Minibinder design against a Bacillota rubrerythrin domain

The starting design is an 86-residue helical minibinder that lays its third helix across the target, a rubrerythrin diiron-binding domain-containing protein from a Bacillota bacterium. All structures and binding outcomes described here are computational predictions, not measurements.

Target sequence: MSQWHDYFKELAHKILGYITDETVASLYYQQLAILAPSREDREILAQLATDEARHAANFREVYRQITGQEARRSPTSPPKNLSYQQAIRQRILAESNDFMKYGDDFLTAPDMYLRSLFYKTGASEAQHGMSLSLLLCKPQENLRESKK

Starting binder sequence: MDEKKRKEAEKIALEIFNEIKKEYGDDVEKALAAAFGMNSAQAARMVVYYFEANDIDDPTRENVLEALKKSGVLEKLEEELKRLEE

The two are predicted to dock like this:
């Protein structure tokens, strides 16, 4: 059995997980945008939600390309019991981990199409980590003392 | 799938793209670049993705065409070609 056969079978399963992860992240950023203490924060988080939805859509295309089937939409529950600030901190770490994860996928991809997909997705996650860090470093407006 | 069969599948996929080029000319390369960031030779490899993941070992034209259809490659190419005709 060829090295490509094993790679693409494993990739199909992995991509299903990525679609779920990116979809959940998009929904989470939409919820955080509602809780944002300023219009600027809300607009940043809404953009992140849009980016994550685009990542999920790109992965759905690859899933169809590999399997010939549409990915089944999984039911998802957004995380709860975190304050706004705690959620932003958690997302920074998650985005940083995703950058490394997609970097590993970039390094093992067999051609420039898949390498480009994983590089651009990972770079986007790194930018998200930086954008989220800005939300914690904004002293100009008194952050609302909203603890949840 | 062995290397010889993979190259045959890619060759057949490229032939299909070249047949489409007879009608649409260079717009096929522009459409593939817009849709996938690939030229036609690179896009032909997407058939191999499908074959490897779906345990298809016989690179017949029928199987290659079915792969291009089921993978969504032809659908997205057609969408981009329509945009270029505007």
């Amino acid at each position: 059995m060829s090295q490509w056969h094993d790679y693409f079978k494993e990739l199909a399963h992995k991509i299903l997980g990525y679609i779920t992860d990116e979809t959940v992240a998009s929904l989470y950023y939409q919820q955080l945008a509602i809780l944002a203490p300023s219009r600027e924060d809300r607009e940043i988080l809404a953009q992140l939600a849009t980016d994550e939805a685009r990542h999920a859509a790109n992965f759905r295309e690859v899933y169809r390309q590999i399997t010939g089937q549409e990915a089944r939409r999984s039911p998802t529950s957004p995380p709860k019991n975190l304050s706004y600030q705690q959620a932003i901190r958690q997302r920074i770490l998650a985005e940083s981990n995703d950058f490394m994860k997609y970097g590993d996928d970039f390094l093992t991809a067999p051609d420039m199409y898949l390498r480009s997909l994983f590089y651009k997705t990972g770079a986007s996650e790194a930018q998200h980590g930086m954008s989220l860090s800005l939300l914690l470093c904004k002293p100009q407006e008194n952050l609302r003392e909203s603890k949840k | 799938m062995d290397e010889k069969k993979r190259k045959e599948a890619e060759k057949i996929a490229l032939e299909i793209f070249n047949e489409i080029k007879k009608e649409y000319g260079d717009d096929v390369e522009k459409a593939l670049a817009a849709a996938f960031g690939m030229n036609s030779a690179q896009a032909a490899r997407m058939v191999v993705y499908y074959f490897e993941a779906n345990d298809i070992d016989d690179p017949t034209r029928e199987n290659v065409l079915e792969a291009l259809k089921k993978s969504g490659v032809l659908e997205k190419l057609e969408e981009e070609l329509k945009r270029l005709e505007e």

From helix 3, the binder's Tyr49 rests against the target's Phe8, Tyr113 and Leu114 and hydrogen-bonds to Asp111. Binder Tyr50 covers target Thr67 and Gly68, Ala53 meets Ile66, and Glu52 lies along Trp4, His5 and Phe8. Around this center, the binder's Asp55, Glu75 and Lys76 form salt bridges with the target's Lys9, Arg64 and Glu61, respectively. Each round below makes substitutions in the binder and compares the result with the best design so far.

Round 1. Changing tyrosine 49 to methionine together with alanine 53 to valine is predicted to stabilize the complex. Both sit in helix 3. Met49 gives up the hydrogen bond to target Asp111 and the contact with Tyr113, but keeps Phe8 and Leu114 and reaches Ile66. Val53 extends beyond target Ile66 to Phe8 and Thr67, and its backbone hydrogen-bonds to Lys9. Binder Arg45 also gains a salt bridge with Asp111. This round alone cannot divide the credit, and both substitutions are carried forward.

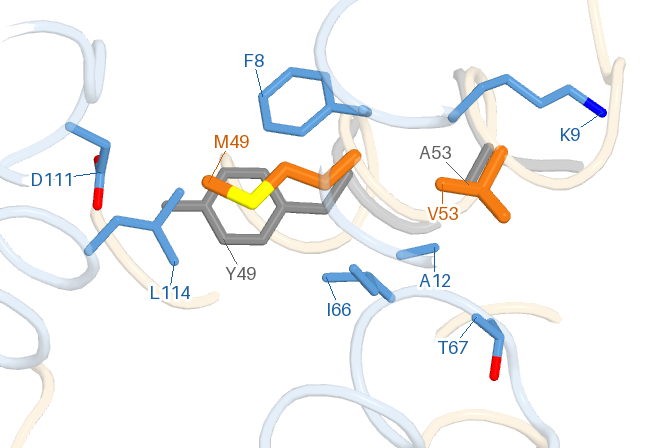
Tyrosine 49 to methionine and alanine 53 to valine near target Phe8, Ile66 and Asp111, with old side chains gray, new ones orange and target residues blue. Each close-up shows one of several predicted models, with close polar atoms joined by dashes; only those that persist from model to model count as bonds in the text.

Round 2. Methionine 46 to arginine with glutamate 52 to threonine gives a predicted loss. In helix 3, Met46 lies against target Gln65 and Tyr113. Arg46 hydrogen-bonds to Gln65 and pairs with Asp111, but leaves Tyr113, and binder Arg45 loses its own bridge to Asp111. The shorter Thr52 keeps target His5 and Phe8 while losing Trp4 and the backbone hydrogen bond to His5. Either substitution could be responsible, and neither is kept.

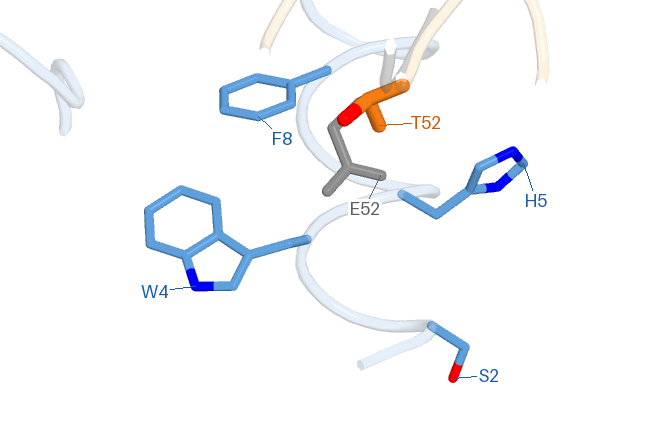
Glutamate 52 to threonine beside target Ser2, Trp4, His5 and Phe8.

Round 3. On its own, methionine 46 to arginine underperforms in silico. The arginine again bonds to target Gln65 and Asp111, at the expense of methionine's snug fit against Gln65 and Tyr113. Binder Arg45 and Met49 both lose Asp111, so the new salt bridge seems merely to replace an existing one. Met46 stays.

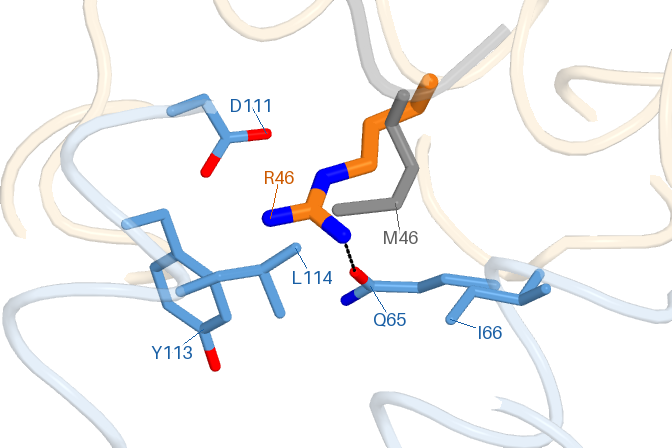
Methionine 46 to arginine among target Gln65, Asp111 and Tyr113.

Round 4. Glutamine 42 to glutamate plus tyrosine 50 to isoleucine is predicted to be severely damaging. Within helix 3, Gln42 only grazes target Met112 and Tyr113, whereas Tyr50 spreads over Ile66, Thr67 and Gly68. The variant cannot be placed reliably on the target, so its contacts are unknown. The pair is discarded.

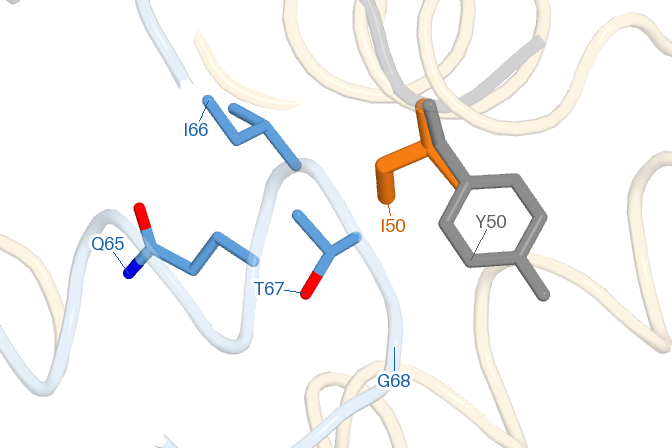
Tyrosine 50 to isoleucine, overlaid on the earlier design's pose, near target Ile66, Thr67 and Gly68.

Round 5. Glutamine 42 to glutamate alone is predicted to destabilize the complex. Glutamate brushes target Met112 and Tyr113 just as lightly as glutamine does, so the contacts do not explain the result. A negative charge in the neighborhood of target Asp111 is one possible cause. Gln42 is retained.

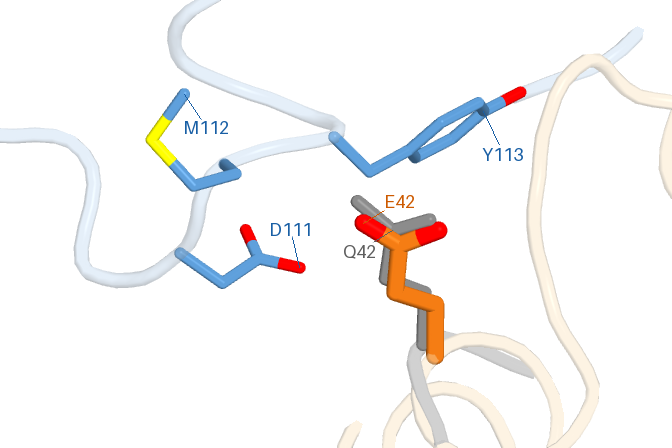
Glutamine 42 to glutamate near target Asp111, Met112 and Tyr113.

Round 6. Tyrosine 50 to isoleucine alone brings a large predicted loss, again leaving the binder's placement uncertain. This substitution is therefore enough to account for round 4. Target Gly68 has no side chain, and a flat ring can lie close to the backbone there and over Ile66 and Thr67. The shorter, branched isoleucine probably cannot cover that surface. Tyr50 stays.

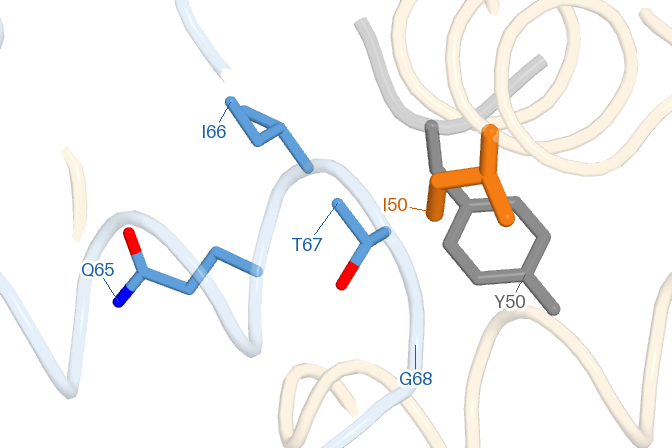
Tyrosine 50 to isoleucine beside target Gln65, Ile66, Thr67 and Gly68.

Round 7. Methionine 49 to tyrosine outperforms the best design so far in silico. The restored ring sits against target Phe8 and recovers the hydrogen bond to Asp111, although methionine's contacts with Ile66 and Leu114 go, as does the bridge from binder Arg45. Binder Arg6 gains a hydrogen bond to target Ser2. An aromatic ring with a hydrogen-bond donor appears to suit this half-nonpolar, half-acidic spot. Tyr49 is carried forward. Val53 is now the only difference from the start, which points to it as the source of the predicted gain in round 1.

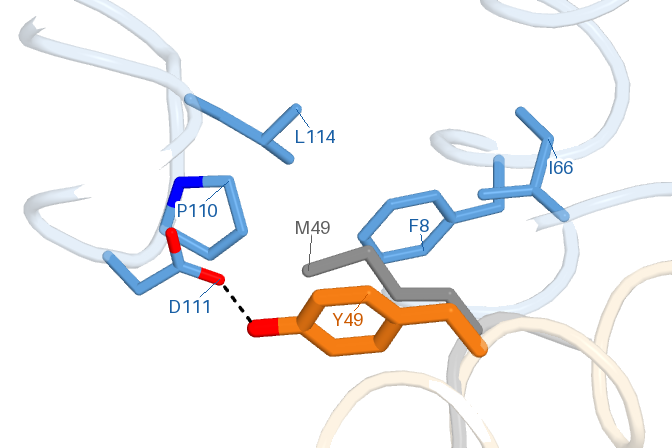
Methionine 49 to tyrosine among target Phe8, Ile66, Asp111 and Leu114.

Round 8. Methionine 46 to arginine, now with Tyr49 in place, is predicted to be damaging. Arg46 hydrogen-bonds to target Gln65, pairs with Asp111 and this time keeps Tyr113, while binder Arg6 loses its bond to Ser2. There is no Arg45 bridge to displace here, so that competition cannot be the whole explanation. More likely, the new polar bonds do not repay the cost of drawing a charged group out of water where methionine fits well. The substitution is dropped.

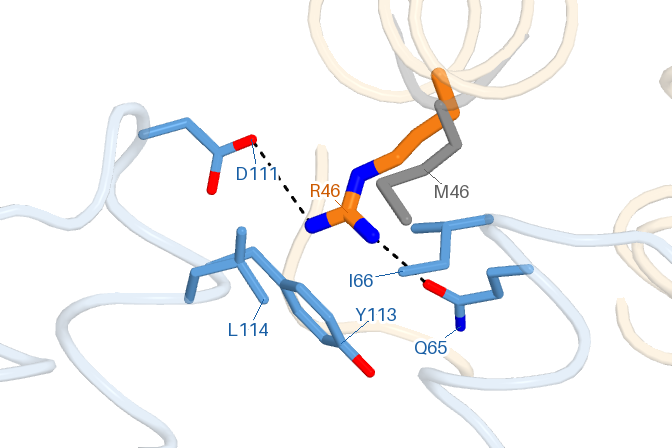
Methionine 46 to arginine near target Gln65, Asp111 and Tyr113.

Round 9. Combining methionine 46 to arginine with glutamate 86 to lysine underperforms in silico. Arg46 makes the same contacts as in round 8, and binder Arg6 again parts from target Ser2. Position 86, at the binder's C-terminus, has no lasting contact with the target as either residue. Reversing its charge does not rescue the arginine variant, and neither substitution is kept.

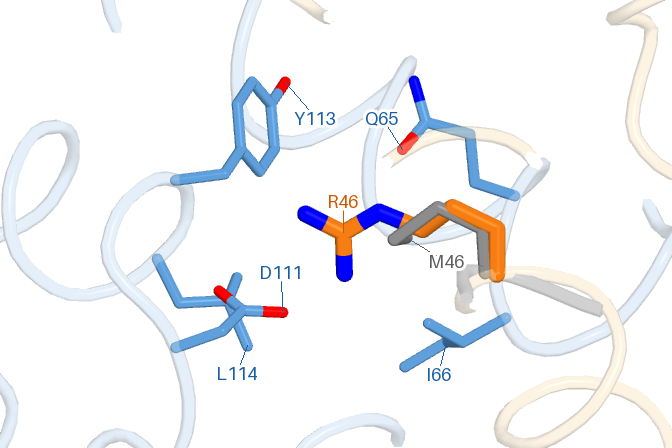
Methionine 46 to arginine, with target Gln65, Ile66, Asp111, Tyr113 and Leu114 drawn.

Round 10. Phenylalanine 36 to asparagine is predicted to be advantageous. Phe36, in helix 2, presses against target Glu61, while Asn36 only skims Glu61, Gln65 and Tyr113. Binder Glu52 also regains the backbone hydrogen bond to target His5 that it lost in round 7. A small amide plausibly suits this polar edge better than a bulky nonpolar ring beside a carboxylate. Asn36 joins the best design so far.

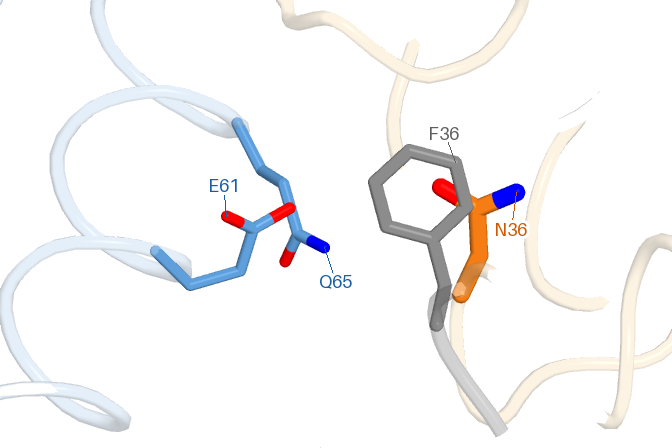
Phenylalanine 36 to asparagine beside target Glu61 and Gln65.

Round 11. Valine 53 to aspartate is predicted to destabilize the complex greatly. Val53 nestles among target Phe8, Ile66 and Thr67, and with aspartate no dependable binding arrangement emerges. Burying a carboxylate in this largely nonpolar patch is probably too costly, even with target Lys9 nearby. Val53 is retained.

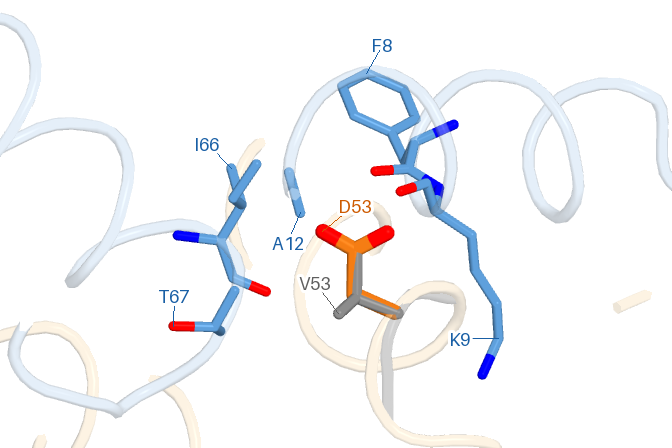
Valine 53 to aspartate, overlaid on the earlier design's pose, among target Phe8, Lys9, Ile66 and Thr67.

Round 12. Serine 71 to alanine yields a predicted loss. This helix 4 position touches target Gln65 with either side chain, and the only other difference is that binder Arg6 loses its bond to target Ser2. The local contacts offer no clear explanation, though serine's hydroxyl may suit the polar surroundings. Ser71 stays.

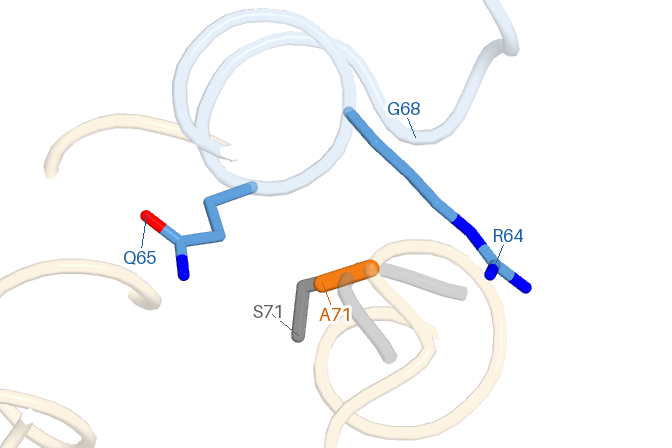
Serine 71 to alanine near target Arg64, Gln65 and Gly68.

Round 13. Tyrosine 49 to glutamate underperforms in silico by a wide margin. Glu49 still touches target Phe8, but puts a negative charge next to Asp111, where tyrosine donates a hydrogen bond. Binder Arg6 also loses target Ser2 and Trp4. Repulsion between the carboxylates, along with removal of the ring, is the likely cause. Tyr49 remains.

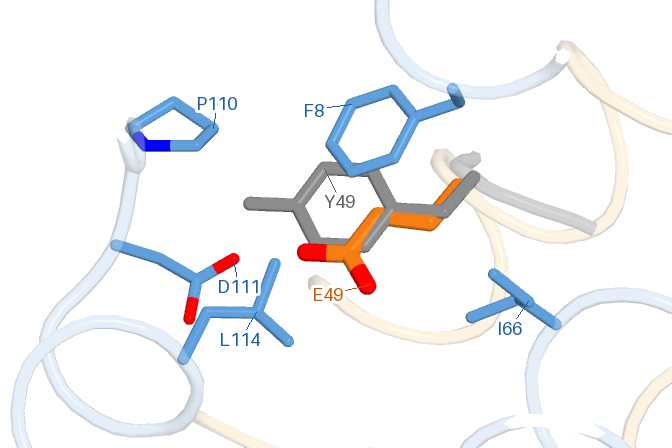
Tyrosine 49 to glutamate among target Phe8, Asp111 and Leu114.

Round 14. Serine 71 to phenylalanine is predicted to be highly damaging. The binder shifts on the target, and Phe71 lands on Thr67 and Gly68 instead of Gln65. Binder Tyr49 now reaches target Gln65, Met38 leaves Tyr113, and Arg6 leaves Ser2 and Trp4. The ring seems too large for the original arrangement. Together with round 12, this suggests a position that prefers a small, polar residue, and Ser71 is kept.

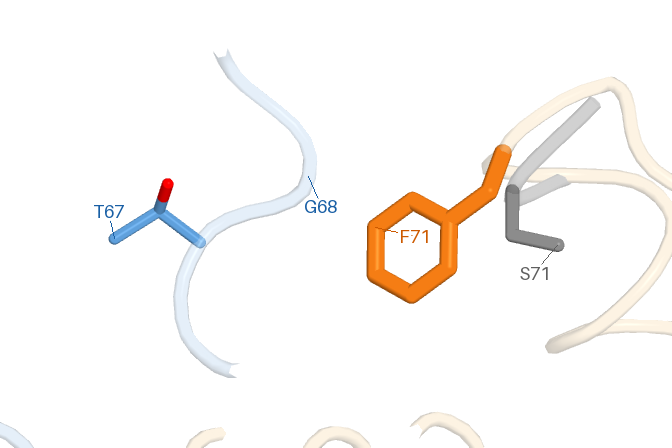
Serine 71 to phenylalanine near target Thr67 and Gly68, with the old binder overlaid on the new pose.

Round 15. Returning valine 53 to alanine is predicted to destabilize the complex. Alanine keeps target Ile66 and the backbone hydrogen bond to Lys9, but falls short of Phe8 and Thr67. Binder Asn54 moves its hydrogen bond from the backbone of target Thr67 to that of Ile66, and Arg6 loses Ser2 and Trp4. Valine's extra methyl groups apparently fill nonpolar space that alanine leaves empty, so Val53 stays.

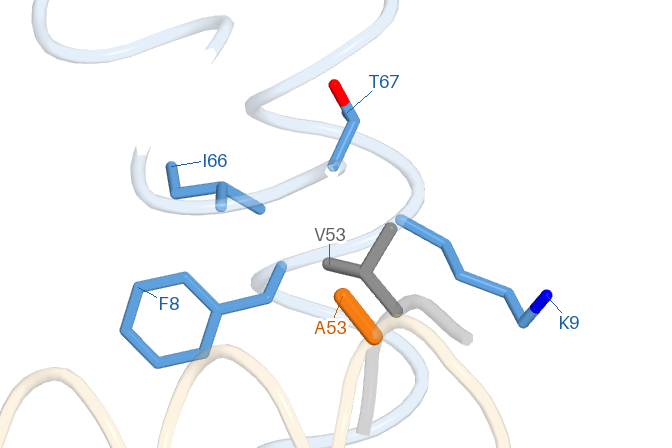
Valine 53 to alanine among target Phe8, Lys9, Ile66 and Thr67.

Round 16. Lysine 70 to asparagine is predicted to be tolerated, with essentially no change. Either residue at this helix 4 position makes a backbone hydrogen bond with target Arg64, which may be why the side chain matters little. Binder Arg6 loses its bond to target Ser2 here too, so that loss is a weak explanation for earlier outcomes. With no predicted gain, Lys70 is retained.

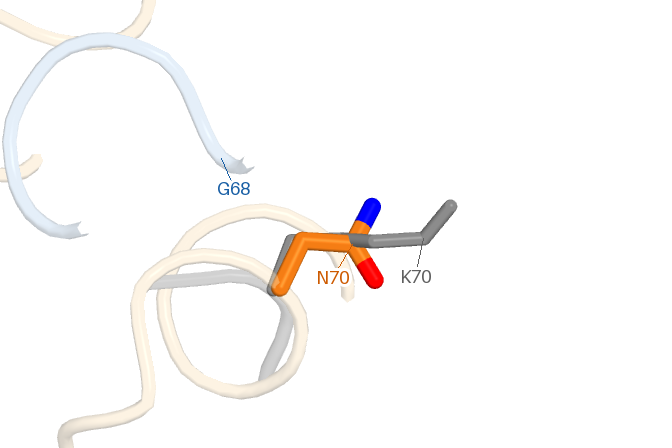
Lysine 70 to asparagine near target Gly68.

The best design overall is the one from round 10. It differs from the start by phenylalanine 36 to asparagine and alanine 53 to valine, far outperforms it in silico, and has a confidently modelled interface.

Final binder sequence: MDEKKRKEAEKIALEIFNEIKKEYGDDVEKALAAANGMNSAQAARMVVYYFEVNDIDDPTRENVLEALKKSGVLEKLEEELKRLEE

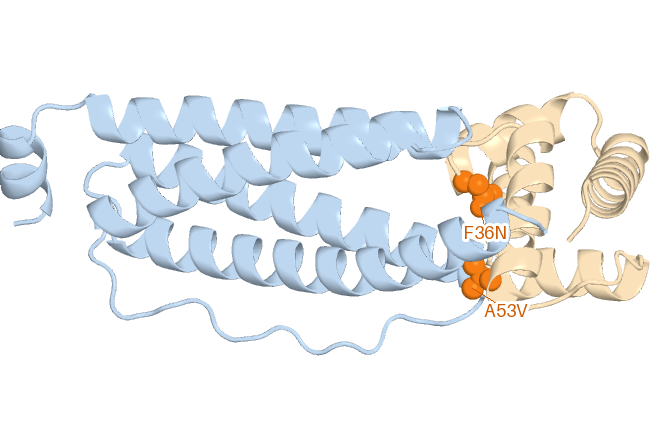
The final complex, with the target pale blue, the binder pale orange and the side chains that differ from the start as orange spheres.

The predictions favor a binder whose interface rests on positions 49, 50 and 53 of helix 3. Position 49 does best with tyrosine, which meets target Phe8 and donates a hydrogen bond to Asp111. Position 50 favors a broad ring over target Ile66, Thr67 and Gly68, and position 53 a nonpolar side chain of valine's size against Phe8, Ile66 and Thr67. Around them, the predictions prefer methionine at 46, neutral glutamine at 42 and small polar residues at 36 and 71, while 70 accepts lysine or asparagine. The outer salt bridges from binder Asp55, Glu75 and Lys76 are present in the final model, though those residues were not varied. The largest predicted losses come from acidic residues at 49 or 53, isoleucine at 50 and a bulky ring at 71. Arginine at 46 is also disfavored, despite the polar bonds it forms.